The target is an ester cyclase from Halobacteriales, or possibly one domain of it.

Target sequence: MTPQTLTTENHEIAERVFTDLLDGHDLALIPDLYAADCALYGMTGPEPIDREEYETFLSMYFEAFPDLSFEIEETISDGDRVGVRWTSRGTHTGELMDLPVTGKPVTVTGLSFIHIDGGMITAVYNNHDRLGLLEQLGAIPDSPRKMVGFVLGQLRGRLARR

Starting antibody Fv, numbered sequentially along each chain: VH: EVQLVESGGGLMRPGGSLKLSCAASGFIFGMFDFSWVRQTPEKRLEWVAYISYSGSTKYYADTEKGRFTISRDNAKNTLYLQLSSLKIEDTAMYYCVRELHSTRALRYWGQGTSVTVSS VL: DIKMTQSPSSMYASLGERVTFTCKASQDISNLLSWFQQRPGKSPKTLIYRASTLKDGVPSRFSGSGSGQDYSLTISSLEYEDMGVYFCLQSYEIPYTFGGGTKLELK

The two are predicted to dock like this:
């Protein structure tokens, strides 16, 4: 397989992730696109998640934002690497962890760096605007006064557990 | 590796109470829904209770409504089942089960903890 | 409540034999059906979910099929370690309900 042919096939795999899995909400595609030992970084914290954890992660967001959409802004492809810059939009109408339903629209931008081997995704390095997401949902303070109240609330929670 | 370890079972008289615990490790606990499932002495499997990953949604089998309470502490990676007003029919092996959220498939089972209710 | 009926209740089979278990739901459950194996003295182990999706690490001799109300689990070539009880479960609606199990014993 030539390097140019491999790049084209890998670009198409990355596009299916954004069009069919993410924008189309088709979780059944995960075993078709992601290797069983795939590691996904930047989803929930510093440690990677596996393919089953990723399916759960996506299902939580699709339930919280039933209209969640993804648009590819640009891609860069070279062999077994695909870089994607994207924008996601949705309306918060379902449960998401500790957040009460807000009804608020959100727009989040991000970057994904995707490793593909043997036609399967083996790693994703994801970065997205988590702070912007939380601010738009009202989950974190947007002023010094609210920041002080937030910090004091967290400290009271810790002291109450003593 | 996914590990689910139940504890807190024992021998009780009818009308008693027990609190079962399930200690979880090897995965991000707060990402998963859980169920308690029991296996009777006759080897029948019975779903008992469900709790969503946030703890905001809970469901109970009809026979356990009002007597059992499912809860979780995501900071401690622990799932709980409070059993109250125990009956002889509650005698079973109780399993902690991790679900796949999208399908509610019971994917990972703990080792079980035994509850015996007898007069 | 959705009733799950498994058949047969028990069977004997020889090593290498093809074995099929069935599970019937009292209504359409949209393929939200799982299969479990319980070996003697052990906790249940998930084999298949979504009617036909093999859980990672489960041998390829296991397969699931069916739709609507009628589902099957097949072992293509029976191995010694496959002895135990097999259960189905619907998770389409609360309350989740299990079948009564099929006990498989080796000849």
């Amino acid at each position: 397989m030539t390097p140019q042919t491999l790049t084209t096939e890998n670009h198409e795999i990355a596009e299916r992730v954004f069009t069919d899995l993410l924008d189309g909400h088709d979780l059944a595609l995960i075993p078709d696109l992601y290797a069983a030992d795939c590691a996904l970084y930047g989803m929930t914290g510093p440690e990677p998640i596996d393919r089953e954890e990723y399916e759960t992660f996506l299902s939580m967001y699709f339930e919280a934002f039933p209209d969640l959409s993804f648009e590819i802004e640009e891609t860069i492809s070279d062999g077994d690497r695909v870089g994607v810059r994207w924008t996601s939009r949705g309306t918060h109408t379902g449960e998401l962890m500790d957040l009460p339903v807000t009804g608020k629209p959100v727009t989040v931008t991000g970057l994904s760096f995707i490793h593909i081997d043997g036609g399967m995704i083996t790693a994703v390095y994801n970065n997205h605007d988590r702070l912007g997401l939380l601010e738009q949902l009202g989950a974190i303070p947007d002023s010094p006064r609210k920041m002080v109240g937030f910090v004091l609330g967290q400290l009271r929670g810790r002291l109450a557990r003593r | 590796e996914v590990q689910l370890v139940e504890s807190g079972g024992g021998l009780m008289r009818p009308g008693g109470s027990l609190k079962l615990s399930c200690a979880a490790s090897g995965f991000i606990f707060g990402m998963f829904d859980f169920s308690w499932v029991r296996q009777t002495p006759e080897k029948r499997l019975e779903w008992v209770a469900y709790i969503s990953y946030s703890g905001s949604t809970k469901y109970y089998a009809d026979t356990e409504k009002g007597r059992f309470t499912i809860s979780r502490d995501n900071a401690k990676n622990t799932l709980y089942l409070q059993l109250s007003s125990l009956k002889i029919e509650d005698t079973a092996m109780y399993y902690c089960v991790r679900e796949l959220h999208s399908t509610r498939a019971l994917r990972y089972w703990g080792q079980g903890t035994s509850v015996t209710v007898s007069s | 409540d959705i009733k799950m009926t498994q058949s047969p209740s028990s069977m004997y089979a020889s090593l290498g034999e093809r074995v099929t278990f069935t599970c019937k739901a009292s209504q359409d459950i949209s393929n939200l059906l799982s299969w479990f194996q319980q070996r003697p003295g052990k906790s249940p182990k998930t084999l298949i979910y979504r009617a036909s999706t093999l859980k990672d690490g489960v041998p390829s001799r296991f397969s699931g099929s069916g739709s609507g109300q009628d589902y099957s689990l097949t072992i293509s070539s029976l191995e010694y370690e496959d002895m135990g009880v097999y259960f189905c479960l619907q998770s389409y609606e609360i309350p989740y309900t299990f079948g009564g199990g099929t006990k498989l014993e080796l000849k």

All structures and binding effects here, however plausible, are computed predictions rather than measurements.

VH H101, in CDR-H3, rests against target E63 and hydrogen-bonds to it. Is the VH H101R variant predicted to retain less affinity than the starting design?

Result: No, it holds more, and it becomes the template, the best design so far and the base for further edits. R101 keeps the packing and forms a salt bridge with E63. Arginine's dependable positive charge probably suits the carboxylate better than a mostly neutral histidine does.

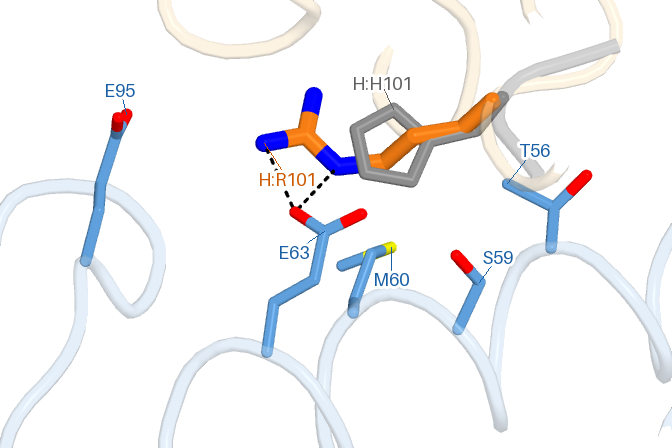
VH H101R near target S59, M60 and E63, with the old side chain gray, the new one orange and target residues blue. These views use one predicted model apiece and draw its polar contacts as dashes; the description keeps to bonds found in a majority of the models.

VH Y53, in CDR-H2, lies against target M60 and M97 and hydrogen-bonds to the M97 backbone. VH L100, in CDR-H3, touches target E55, while VH T57 and the framework residue VL Y49 make no lasting contact. Is predicted binding lower or higher after VH Y53F + VH T57L + VH L100I + VL Y49L?

Result: Much lower, and the template stands. The variant has no reliable docked position. Losing the tyrosine hydroxyl may matter, but the blame cannot be divided among these edits.

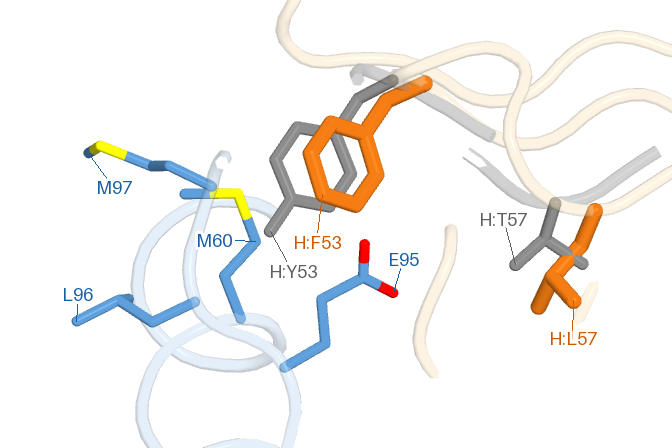
VH Y53F + VH T57L near target M60, E95, L96 and M97.

In CDR-H3, VH R101 pairs with target E63, and VH S102 nestles against target E55 with a hydrogen bond. What is the predicted verdict on VH R101K + VH S102I?

Result: Strongly detrimental, so neither edit is kept. The complex can no longer be modelled with confidence. Lysine preserves the charge but is shorter, and isoleucine puts a bulky, nonpolar group where a hydroxyl met a carboxylate. Either could be responsible.

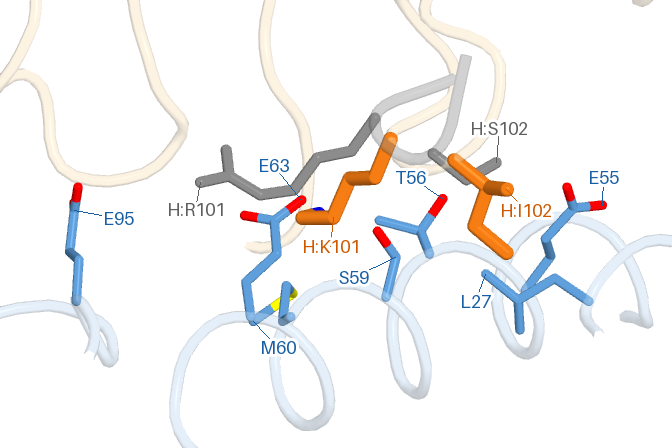
VH R101K + VH S102I, laid onto the earlier design's pose, near target E55, S59 and E63.

VH F32, in CDR-H1, leans on E53 and T56 of a target helix. What does VH F32L do to modelled binding?

Result: It impairs binding severely and is dropped. No dependable pose emerges. Leucine is also hydrophobic, so the ring's size and flat shape are probably what count.

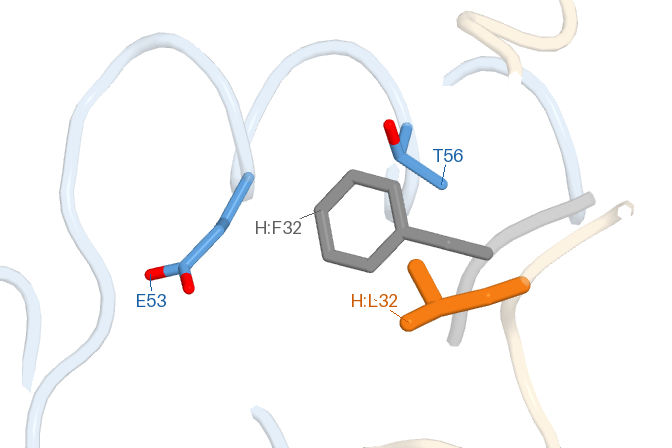
VH F32L beside target E53 and T56.

VH S52, in CDR-H2, has no stable contact with the target, while VH R107, in CDR-H3, lies against target E52 in a salt bridge. Can the VH S52R + VH R107N variant out-bind the template in the prediction?

Result: Yes, by a wide margin, and both edits carry forward. R52 bridges target E63 and E95, while N107 stays against E52 with a hydrogen bond. VL K55 also pairs with E52, VH R101 bonds to target S59, and VH I28 reaches target T44. A positive charge between glutamates is an appealing explanation, though neither edit is tested alone.

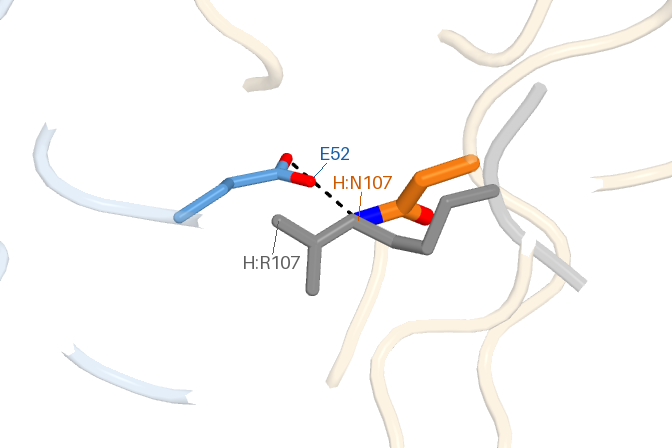
VH R107N beside target E52.

VH Y53 still holds target M60 and M97, and VH S54 hydrogen-bonds to target E95. VH R101 engages target T56, S59 and E63, while VL D56, in CDR-L2, touches target A36 and pairs with target R51. Is the VH Y53W + VH S54L + VH R101N + VL D56Y variant expected to retain less affinity than the template?

Result: Yes, it retains less and is set aside. W53 still covers the methionines, L54 meets E95 and M97, N101 touches only T56, and Y56 keeps A36. All have lost their predecessors' hydrogen bonds or salt bridges, and the links from VH S56 to E95 and VL K55 to E52 go too. Packing alone seems a poor substitute for these polar pairings.

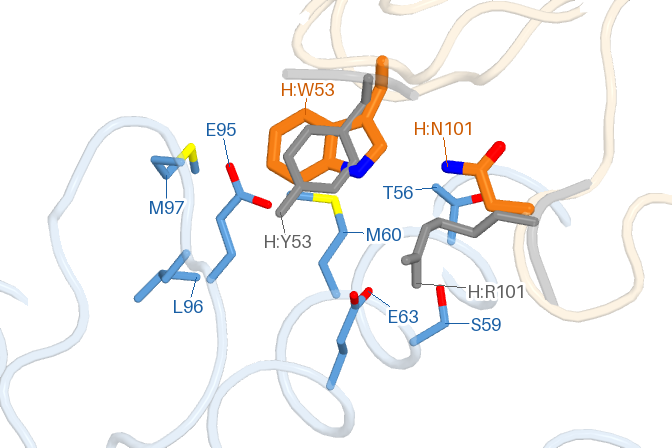
VH Y53W + VH R101N near target T56, S59, M60, E63 and M97.

VH M31, in CDR-H1, sits against target E53, F57 and M60. Is computed binding lower or higher after VH M31W?

Result: Higher, making this the new template. W31 keeps those neighbors and extends to target T44, I49 and M97. The broad indole probably covers this largely hydrophobic patch more fully than a slender methionine can.

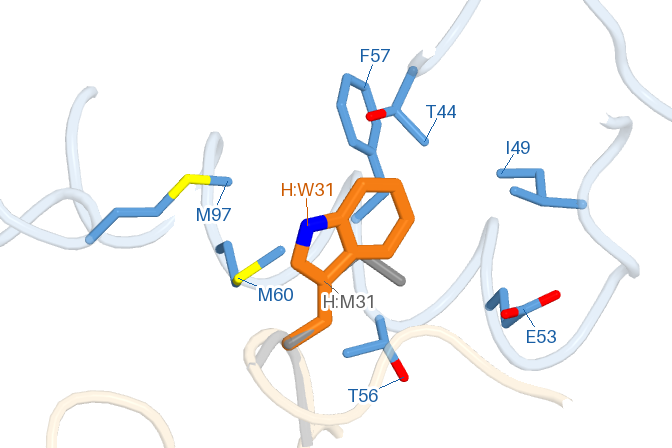
VH M31W among target T44, I49, E53, F57, M60 and M97.

VH T103, in CDR-H3, makes no persistent contact with the target. What is the predicted verdict on VH T103V?

Result: Strongly detrimental, and threonine stays. The variant cannot be placed on the target with confidence. Interface contacts do not explain this; perhaps the hydroxyl helps shape the loop.

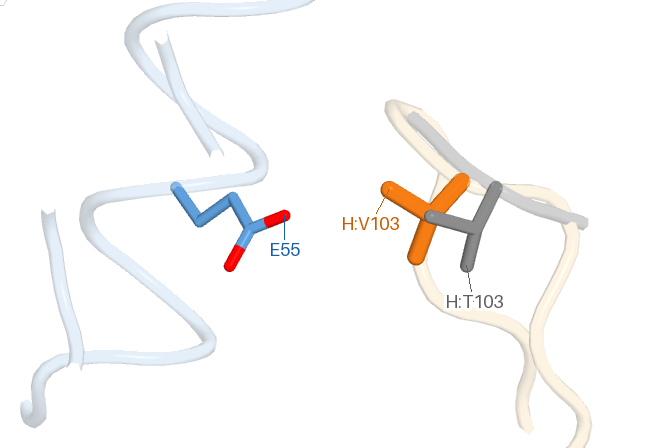
VH T103V, laid onto the earlier design's pose, with target E55.

VH Y53 spans target M60 and M97 and bonds to the M97 backbone. What does VH Y53R do to predicted binding?

Result: It impairs binding greatly, so the template is unchanged. R53 keeps M60 and gains a salt bridge with target E63, but lets go of M97. VH S56 loses target E95, and VH R101 loses target T56 and the S59 backbone. With VH R52 and R101 already serving E63, another charge probably adds too little to replace tyrosine's ring and hydroxyl.

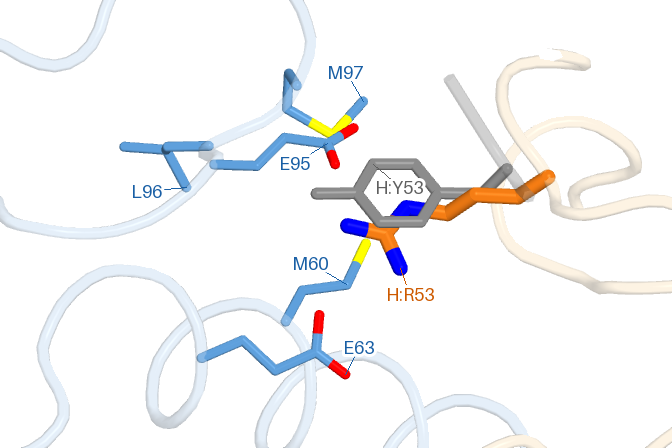
VH Y53R near target M60, E63, E95 and M97.

VH F32, now next to VH W31, still rests on target E53 and T56. Can the VH F32L variant out-bind this template in the model?

Result: No, it falls far short and is dropped again. L32 touches T56 but not E53, VH R101 loses its bond to the target S59 backbone, and VL D56 ends up near the like-charged target E52. The ring appears to matter in both backgrounds.

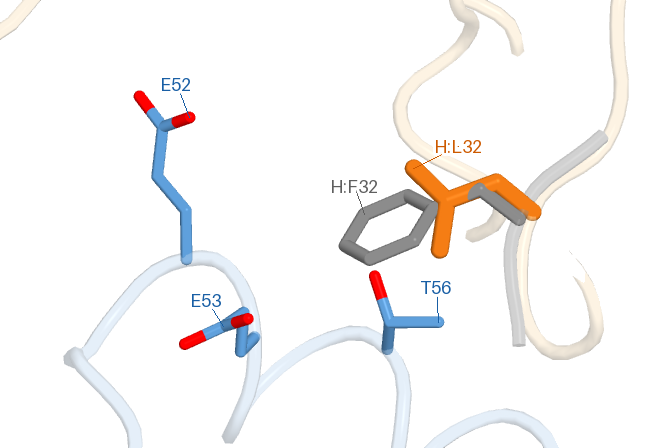
VH F32L near target E52, E53 and T56.

VH N107 hydrogen-bonds to target E52, and VL T53, in CDR-L2, touches target P31. VH A105, in CDR-H3, and VL I94, in CDR-L3, have no regular target partner. Is the VH A105S + VH N107R + VL T53S + VL I94T variant predicted to retain less affinity than the template?

Result: No, it holds more, and all these edits enter the template. R107 restores the salt bridge with E52, while the other new residues make no lasting target contact. VH W31 gains packing and a backbone hydrogen bond with target T56, though VH R101 and VL R50 shed some contacts. The restored charge pair is a plausible cause, but it is not isolated.

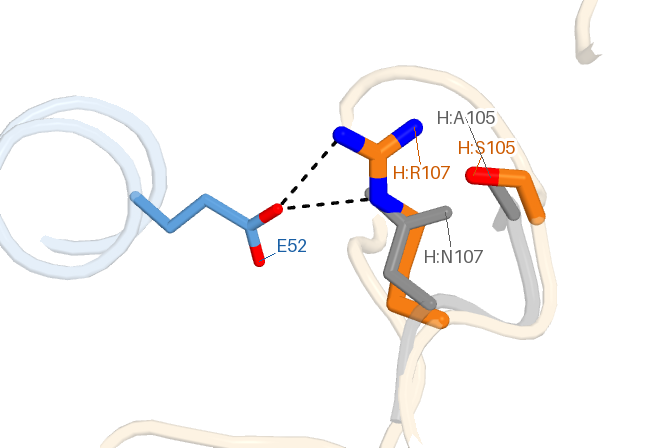
VH A105S + VH N107R with target E52.

VH R107 lies against target E52 and pairs with its charge. Is modelled binding lower or higher after VH R107E?

Result: Far lower, and arginine stays. E107 puts a negative charge beside E52, VL D56 also sits close to that glutamate, and VH L100 loses contact with it. Repulsion replacing attraction is the likely cause.

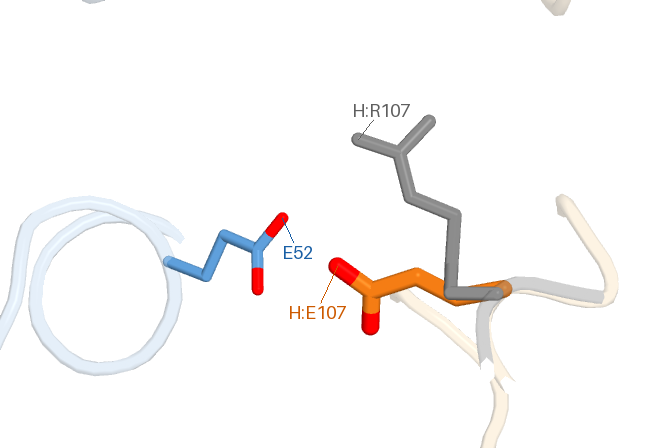
VH R107E beside target E52.

With VH R107 still paired to target E52, what is the predicted verdict on VH R107P?

Result: Strongly detrimental, so the template stands. P107 makes no sustained target contact and VH W31 loses target T56, although VH Y108 now hydrogen-bonds to E52. Since asparagine served here in an improved design, lost charge may not be the whole reason: proline offers no hydrogen-bond donor and may distort the loop.

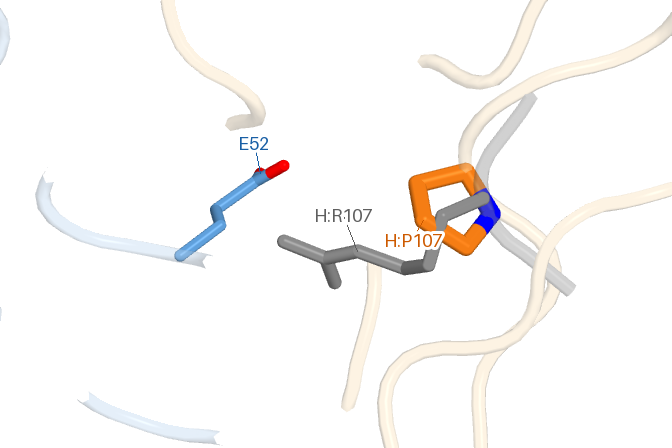
VH R107P with target E52.

VH Y108, in CDR-H3, only grazes target E52. What does VH Y108I do to expected binding?

Result: It leaves binding essentially unchanged and is not adopted. I108 has no steady hold on the target, and VH W31 loses its contacts with target T56. Neither the tyrosine nor those contacts seem decisive.

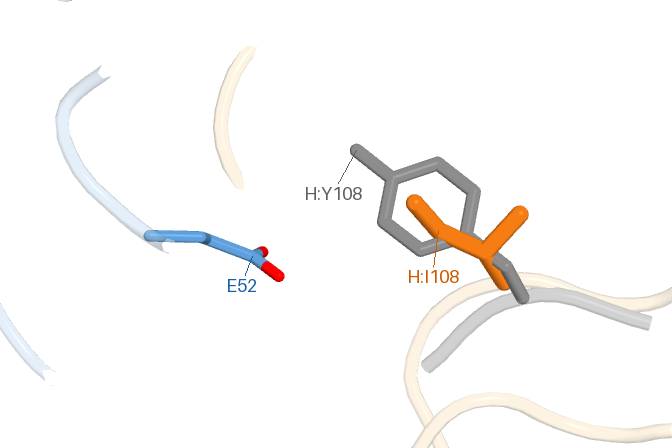
VH Y108I with target E52.

The best design overall is predicted to bind far better than the start, with a confidently modelled interface. It carries VH M31W + VH S52R + VH H101R + VH A105S + VL T53S + VL I94T, with VH R107 back as it began.

Final sequence: VH: EVQLVESGGGLMRPGGSLKLSCAASGFIFGWFDFSWVRQTPEKRLEWVAYIRYSGSTKYYADTEKGRFTISRDNAKNTLYLQLSSLKIEDTAMYYCVRELRSTRSLRYWGQGTSVTVSS VL: DIKMTQSPSSMYASLGERVTFTCKASQDISNLLSWFQQRPGKSPKTLIYRASSLKDGVPSRFSGSGSGQDYSLTISSLEYEDMGVYFCLQSYETPYTFGGGTKLELK

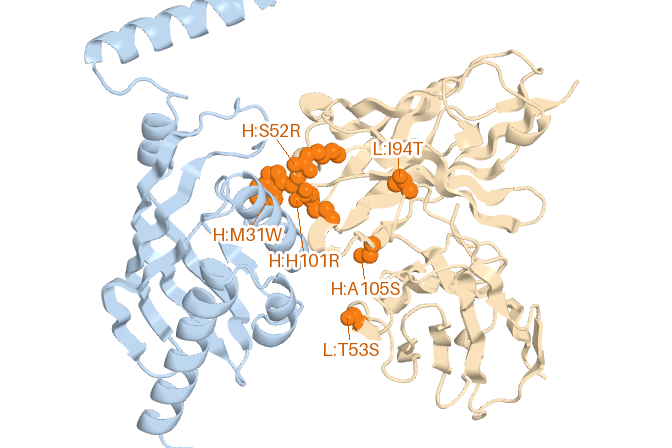
The whole final complex, with the target pale blue, the binder pale orange and side chains that differ from the start as orange spheres.

What does this target want from a binder? The predictions favor positive and polar side chains facing its glutamates: arginine at VH 52 and 101 around target E63 and E95, and at VH 98 and 107 for target E52, although asparagine is workable at 107. The best design also keeps VH S54 and S56 bonded to target E95, VH L100 and S102 against target E55, and VL D56 paired with target R51.

They also favor well-fitted aromatics: tryptophan at VH 31 over the patch around target F57 and M60, phenylalanine at VH 32 against the target helix, and tyrosine at VH 53 for target M60 and M97.

They disfavor glutamate or proline at VH 107, leucine at VH 32, arginine at VH 53, and trading polar pairings for packing alone. Even valine for VH T103, which has no steady target contact, is predicted to be costly.